# Nanobody mutations against an HMA domain-containing protein

The target was an HMA domain-containing protein from Hyphomicrobiales.

Target sequence: MGRRRLLQPSLWDIAAMCSCQQHSGTANSTSAPKDAISFRVEDMTCGHCAGTIKKAIEGQLPGSAVTADPASKLVSVVGAADFSAIKSIVTGAGYTPSPDRVS

Starting nanobody, numbered sequentially along the chain: QVQLVETGGGLVQPGGSLRLSCTASGFDFDIFAMNWVRQAPGKGLEWLSRIGGLGQNPKYADSVKGRFTISRDNAKNTLYLQMNSLQPDDTAVYFCARNNLLSSQGMESLDSWGQGTQVTVSS

Modelled complex:
Amino acid sequence: MGRRRLLQPSLWDIAAMCSCQQHSGTANSTSAPKDAISFRVEDMTCGHCAGTIKKAIEGQLPGSAVTADPASKLVSVVGAADFSAIKSIVTGAGYTPSPDRVS
Amino acid sequence: QVQLVETGGGLVQPGGSLRLSCTASGFDFDIFAMNWVRQAPGKGLEWLSRIGGLGQNPKYADSVKGRFTISRDNAKNTLYLQMNSLQPDDTAVYFCARNNLLSSQGMESLDSWGQGTQVTVSS
């Protein structure tokens, strides 16, 4: 079986689109995470802050994808399993991540 | 490759002021917190100040709080330390250093250092 509809799926163009649907993916559990690590960064006050946090995480954790929203103060990381490493990266960029993940 | 180059050191009289600069290259300057550290003759390293990648959350050691000001200009990839009310005990080599993003505690979290610039406070 296999790889039916998905493999290629080229569907993404390709993907790009499918990747952008972070944890909303419909695939079953795999290392490709439906489960995002989410946490708050209260001192992420603007889009530039959100951009630098995203760049710091994605640069240190290749394969991860980050959404950071300064309005909600929420950062969500897909494609990484180590929340402790994520907190270290955010702290090293000079921001204050919440000690515990939201989800 | 990561490079940090300090400039602006020199000889200054007690009570004087000096501004150090640290020019960064080889990495995305604006995503890293940056630090100033000094080493007085015959002494160990002393952490002085840290500032977040976009200029947020400046912190200072008690020994320099109120006299030194850390700042950065990301358009010029440059970190600054404004030093006022200098005293002979401030005589040291001053280094800028970049925070490691994978380990961010203490001086062990500083993964890239400049060569340092000498500051001598003497009449």

All structures and binding outcomes here were predicted by computation, not measured.

## Round 1: D28W and I31S

Both mutations fell in the binder's CDR1, where D28 had rested against target K55 and I31 against target T52, K55 and A56. The variant ranked lower than the starting design, which remained the baseline. No reliable pose emerged. Serine probably offered the target helix too little nonpolar surface, although the bulky tryptophan may also have interfered.

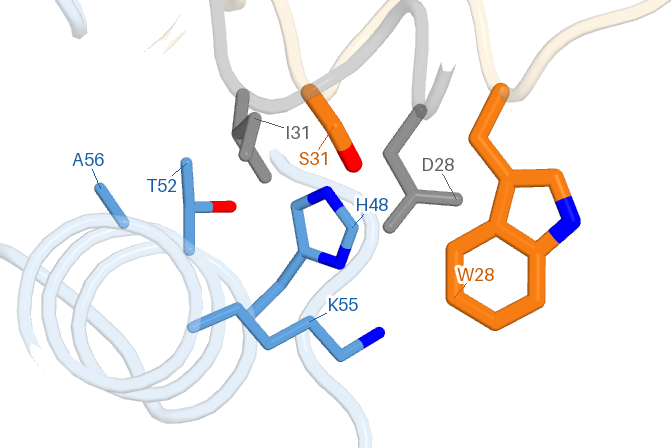
I31S and D28W near target H48, T52, K55 and A56, with old side chains gray, new ones orange and target residues blue. In every panel, a dashed line is a polar contact in that particular model; the text follows the consensus of the predictions, so the two can differ.

## Round 2: A33S and N57S

Binder A33 in CDR1 had formed a backbone-to-backbone hydrogen bond with target G92, while N57 in CDR2 had hydrogen-bonded to target D43 and the G94 backbone. The pair came out behind in the prediction and was dropped. Its placement was uncertain, but serine may have been too short to reach asparagine's partners.

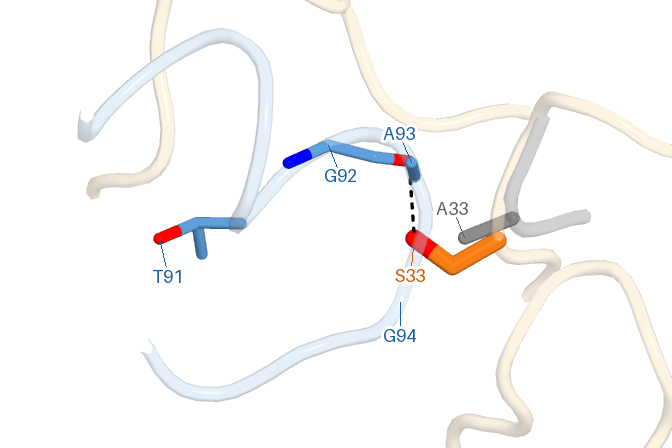
A33S beside target T91, G92, A93 and G94.

## Round 3: D28T and S104G

Binder D28 had touched target K55, and S104 in CDR3 had touched target T91. These mutations were expected to reduce affinity, so the baseline stood. The new contacts could not be assigned. Losing a negative charge near lysine and loosening CDR3 with glycine were both plausible costs.

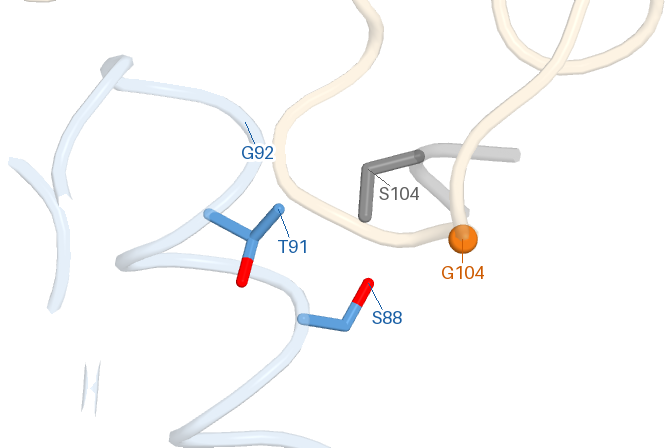
S104G overlaid on the earlier pose, near target S88, T91 and G92.

## Round 4: G53A

This mutation added a methyl group in CDR2, where binder G53 had shared a backbone hydrogen bond with target A93. It ranked higher and became the baseline.

A53 kept that bond and also packed against target A93, while binder Q56 gained a hydrogen bond to the A93 backbone. The methyl probably filled a small gap, and alanine's more restricted backbone may have steadied the loop.

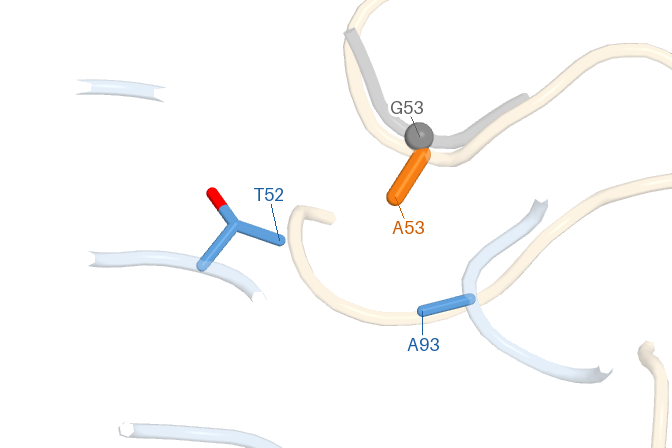
G53A with target T52 and A93.

## Round 5: I31T and G52S

Binder I31 had lain against target K55 and A56, and G52 in CDR2 had grazed target A93 and G94. The variant ranked far lower and was discarded. It had no dependable pose. Threonine may have weakened a nonpolar contact, or serine may have crowded a spot where glycine allowed a close approach.

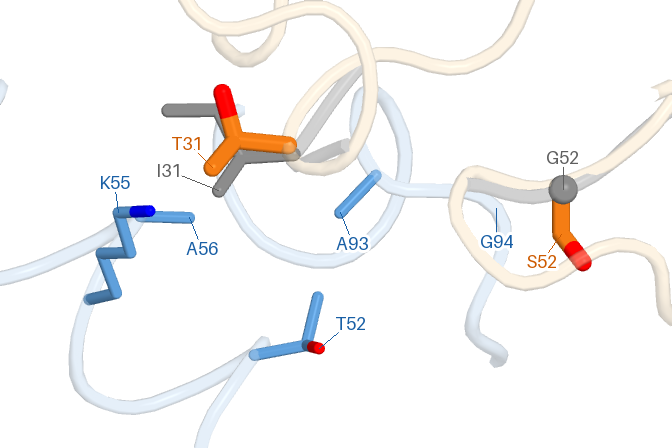
I31T and G52S overlaid on the earlier pose, near target T52, K55, A56, A93 and G94.

## Round 6: D30Y

Tyrosine replaced binder D30, the CDR1 residue that had formed a salt bridge with target K55. This single mutation was expected to reduce affinity sharply and was not kept. Although the resulting complex was uncertain, a neutral ring cannot form a salt bridge, which suggested that the charge pairing mattered.

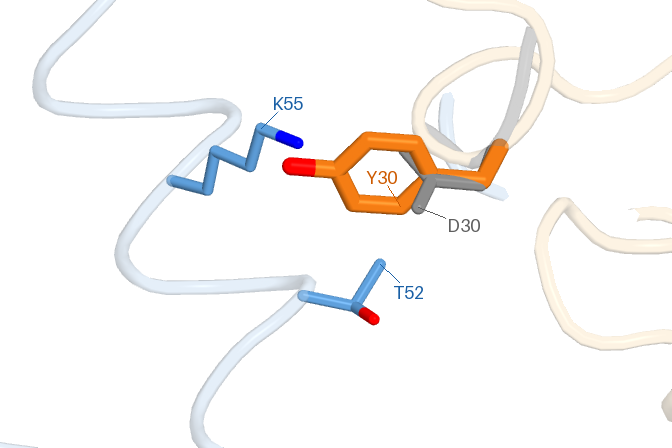
D30Y overlaid on the earlier pose, beside target T52 and K55.

## Round 7: F32Y and S103R

Binder F32 in CDR1 had only brushed target G92, and S103 in CDR3 had made a backbone hydrogen bond to target S88. Together the mutations came out ahead in the prediction, and both were carried forward.

Y32 lightly touched target Q60 and G92, while R103 made only marginal contact with target S88. These sparse contacts did not explain the gain.

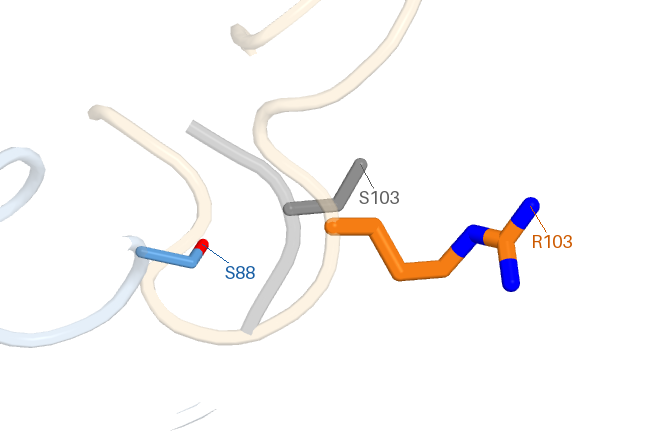
S103R next to target S88.

## Round 8: N57S and L102Y

Binder N57 had hydrogen-bonded to target D43 and G94, and L102 in CDR3 had leaned on target Q60 and I89. The prediction put this variant far behind, leaving the baseline unchanged. No clear binding mode appeared. N57S had now featured in two losing pairs, consistent with a need for asparagine's reach, but the larger tyrosine could also have fitted poorly.

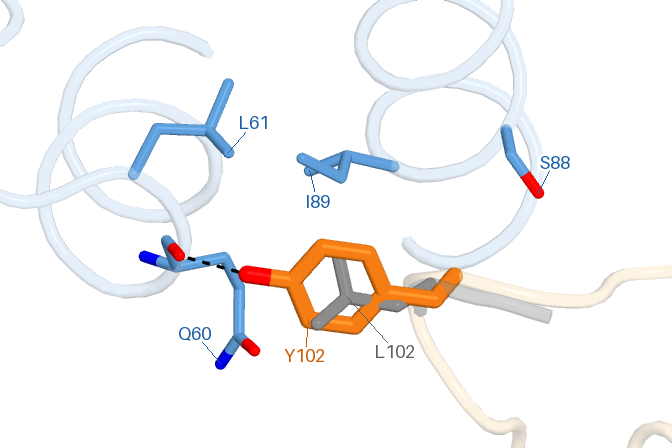
L102Y among target Q60, L61, S88 and I89.

## Round 9: N99S and S109A

In the binder's CDR3, N99 had contacted target G92, whereas S109 had no persistent partner on the target. The pair was expected to enhance affinity and entered the baseline.

S99 still touched target G92, and A109 likewise lacked a steady contact. The interface thus offered no evident reason, and neither mutation could be credited alone.

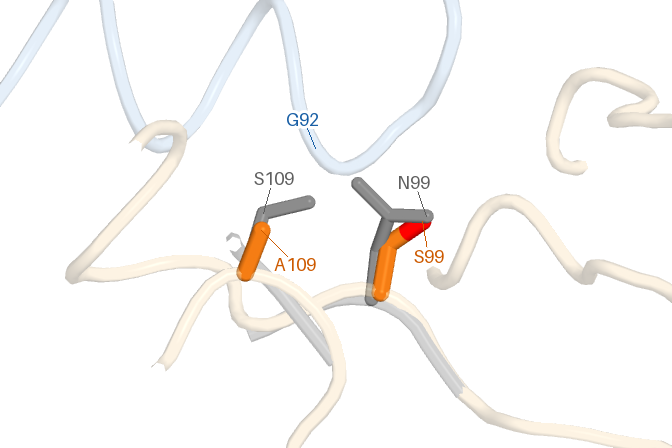
N99S and S109A with target G92, the old binder overlaid on the new pose.

## Round 10: D30Q and N57D

These mutations removed the charge from binder D30, the salt-bridge partner of target K55, and added one at N57, which had bonded to target D43 and G94. The design ranked far lower and was set aside. Its pose was unresolved, but electrostatics suggested two causes: a lost attraction to K55 and a new repulsion from D43.

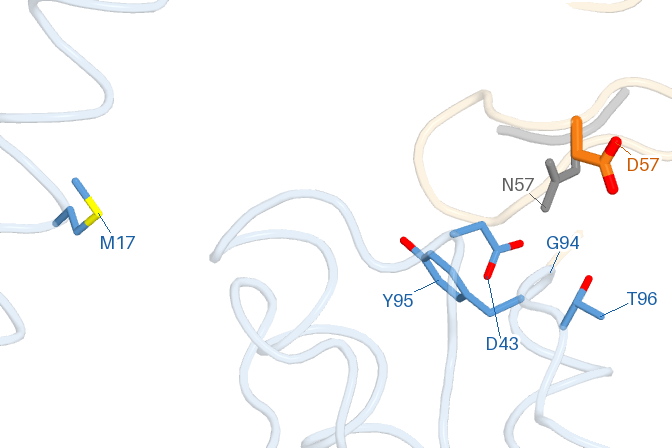
N57D near target M17, D43, G94, Y95 and T96.

## Round 11: G52L and S104Y

Binder G52 had skimmed target A93 and G94. S104 had sat against target S88 and T91, with a backbone hydrogen bond to S88. Enlarging both residues left the variant far behind in the prediction, and the baseline held. It could not be placed reliably, perhaps because one or both positions lacked room for a large side chain.

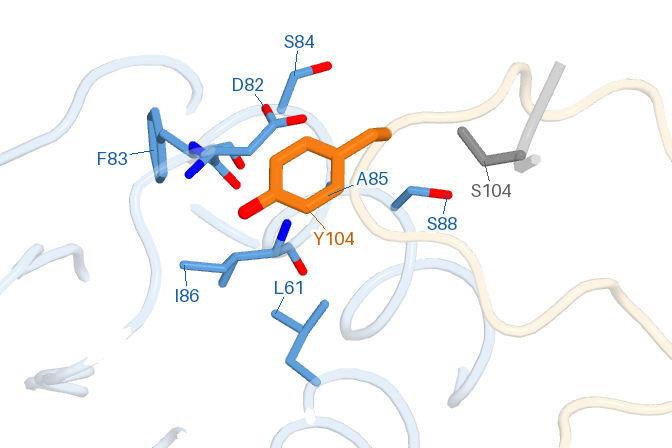
S104Y overlaid on the earlier pose, near target L61, D82 through I86, and S88.

## Round 12: I31L and A33N

Binder I31 had packed against target K55 and A56, and the A33 backbone had bonded to that of target G92. A large reduction in affinity was expected, so neither mutation was retained. There was no trustworthy pose to inspect. Leucine preserved hydrophobicity but altered the branching, while asparagine may have obstructed the close backbone pairing.

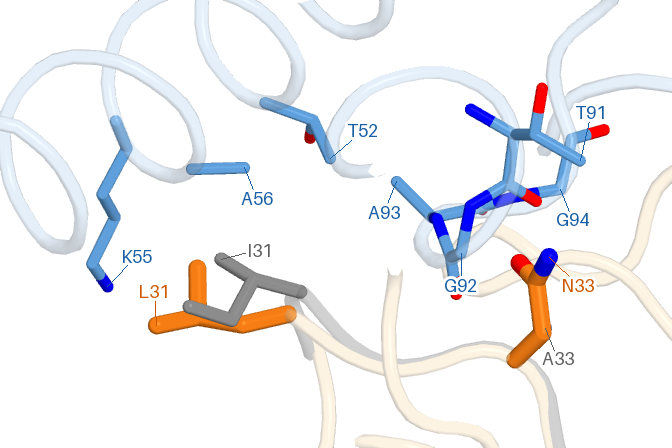
I31L and A33N overlaid on the earlier pose, near target T52, K55, A56 and T91 through G94.

## Round 13: S99L and R103Q

In the current baseline, binder S99 had touched target G92, and R103 had made a backbone hydrogen bond to target S88. The variant ranked higher, and both mutations were adopted.

L99 stayed against target G92, while Q103 had no lasting target contact. Binder Y32 now packed against target Q60. Binder L101 gained packing with target S88 and T91 but gave up packing with Q60 and I89, along with its backbone bond to I89. The loop may have settled into a better fit, though the two mutations' contributions could not be separated.

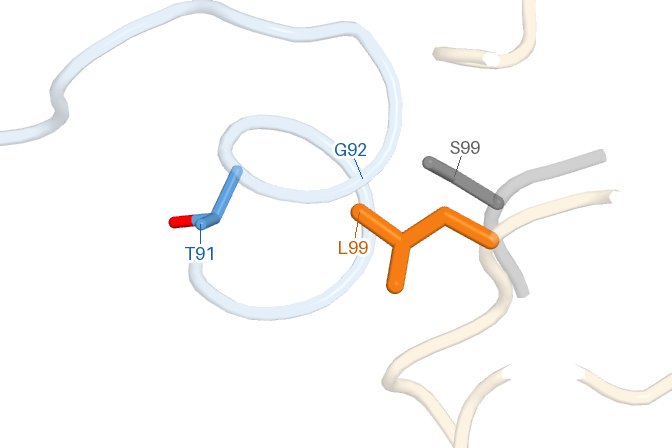
S99L beside target T91 and G92.

## Round 14: Y32L

Leucine replaced binder Y32, which had rested on target Q60. The mutation came out far behind in the prediction, so tyrosine stayed. No convincing complex was obtained. Since both phenylalanine and tyrosine had supported defined poses, a flat aromatic ring probably supplied packing or loop support that leucine could not.

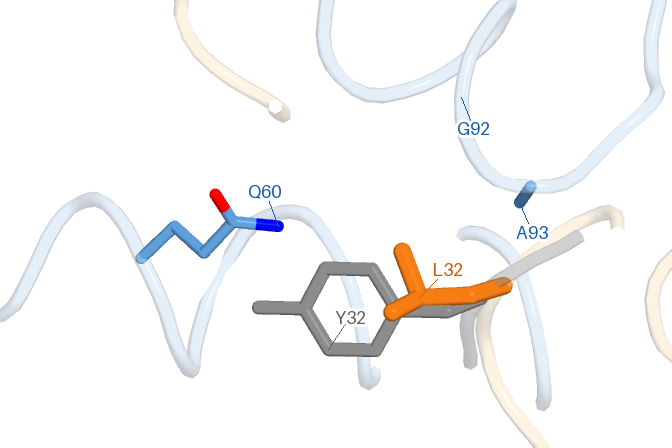
Y32L with target Q60, G92 and A93.

## Round 15: L54H and Q105G

Binder L54 in CDR2 had covered target H48, C49 and T52, while Q105 in CDR3 had no stable target contact. The pair was expected to reduce affinity and was not carried forward.

H54 touched and hydrogen-bonded to target H48 but lost C49 and T52, and G105 remained unengaged. The polar bond may not have repaid the lost packing, although extra flexibility from glycine could also have contributed.

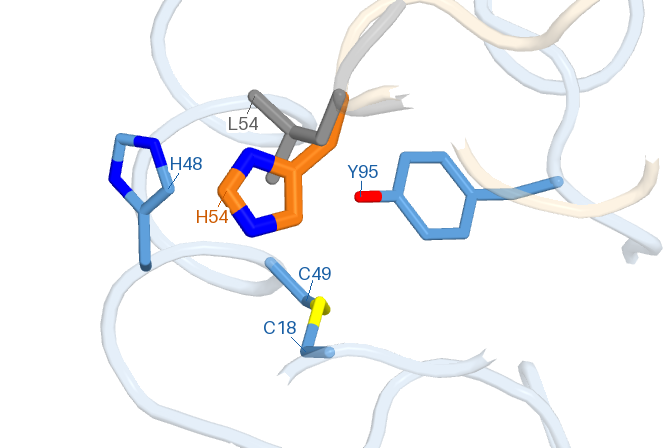
L54H near target C18, H48, C49 and Y95, the old binder overlaid on the new pose.

## Round 16: A53V and Q56V

Binder A53 had packed against target A93 and bonded to its backbone. Q56, also in CDR2, had hydrogen-bonded to the target backbone at A93 and G94 and lain against Y95. The double valine variant ranked far below the baseline and was rejected. Its geometry was uncertain. Valine may have overfilled the space that suited alanine, and it lacked glutamine's hydrogen-bonding amide.

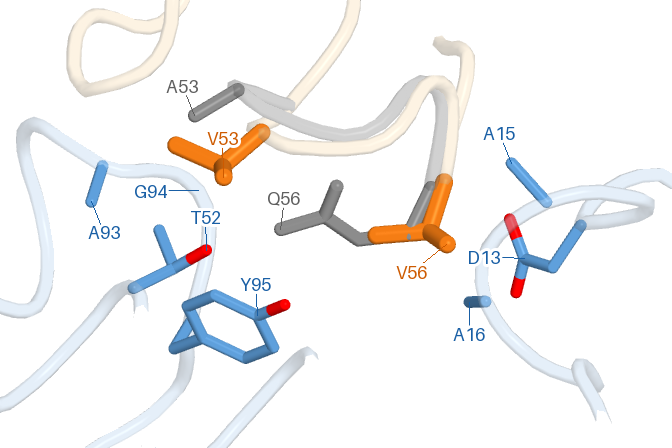
Q56V and A53V overlaid on the earlier pose, with target residues including T52, A93, G94 and Y95.

## Round 17: Y32F and L101F

Binder Y32 had contacted target Q60, and L101 in CDR3 had packed against target S88 and T91, with a backbone hydrogen bond to S88. These mutations were expected to reduce affinity greatly, and the baseline was retained.

The binder shifted on the target. F32 still met Q60, but F101 touched G92 in place of leucine's partners. The rigid ring may have displaced CDR3, though a cost from losing tyrosine's hydroxyl could not be excluded.

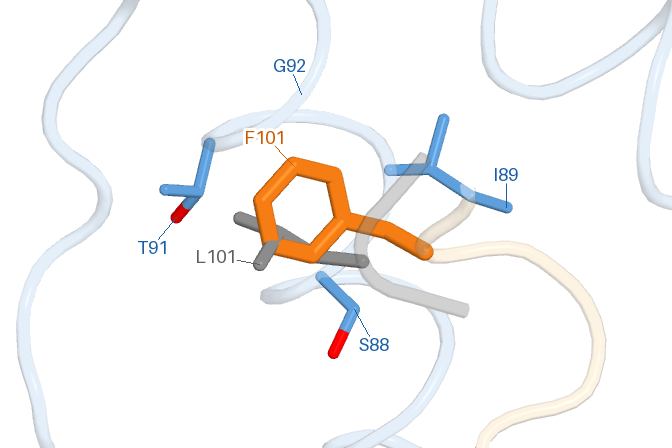
L101F near target S88, I89, T91 and G92.

## The best design and what the predictions favored

The design from round 13 was best overall and ranked far higher than the start, with a confidently predicted interface. Its net mutations were F32Y, G53A, N99L, S103Q and S109A.

Final sequence: QVQLVETGGGLVQPGGSLRLSCTASGFDFDIYAMNWVRQAPGKGLEWLSRIGALGQNPKYADSVKGRFTISRDNAKNTLYLQMNSLQPDDTAVYFCARLNLLQSQGMEALDSWGQGTQVTVSS

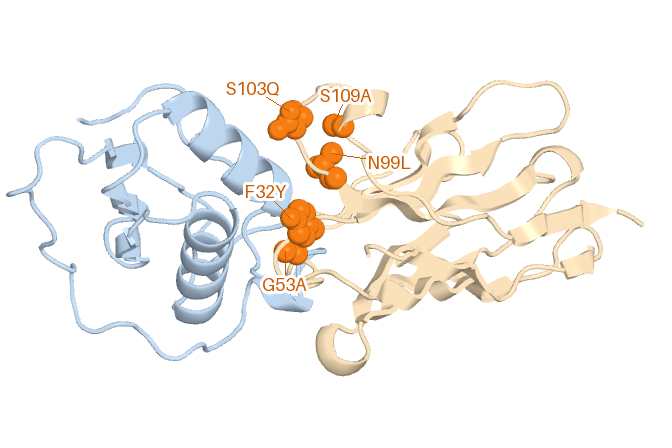
The final complex, with the target pale blue, the binder pale orange and side chains that differ from the start as orange spheres.

In the binder's CDR1, the predictions favored acidic D28 and D30, both salt-bridged to target K55 in the final model. They also favored nonpolar I31 against target K55 and A56, an aromatic residue at 32 against target Q60, and a small A33 paired with the target's G92 backbone.

In CDR2, the preferred residues were glycine at 52, alanine at 53 against target A93, and leucine at 54 across target H48, C49 and T52. The amides Q56 and N57 suited the target backbone around G94, with N57 also reaching target D43. In CDR3, leucines at 99, 101 and 102 covered the target helix from A85 to G92.

The predictions disfavored replacing binder D30 with a neutral residue or Y32 with leucine. Paired mutations, which gave less direct evidence, also argued against added bulk at binder positions 33, 52, 101, 102 and 104, anything larger than alanine at 53, polar residues at 31 or 54, and loss of the amides at 56 and 57.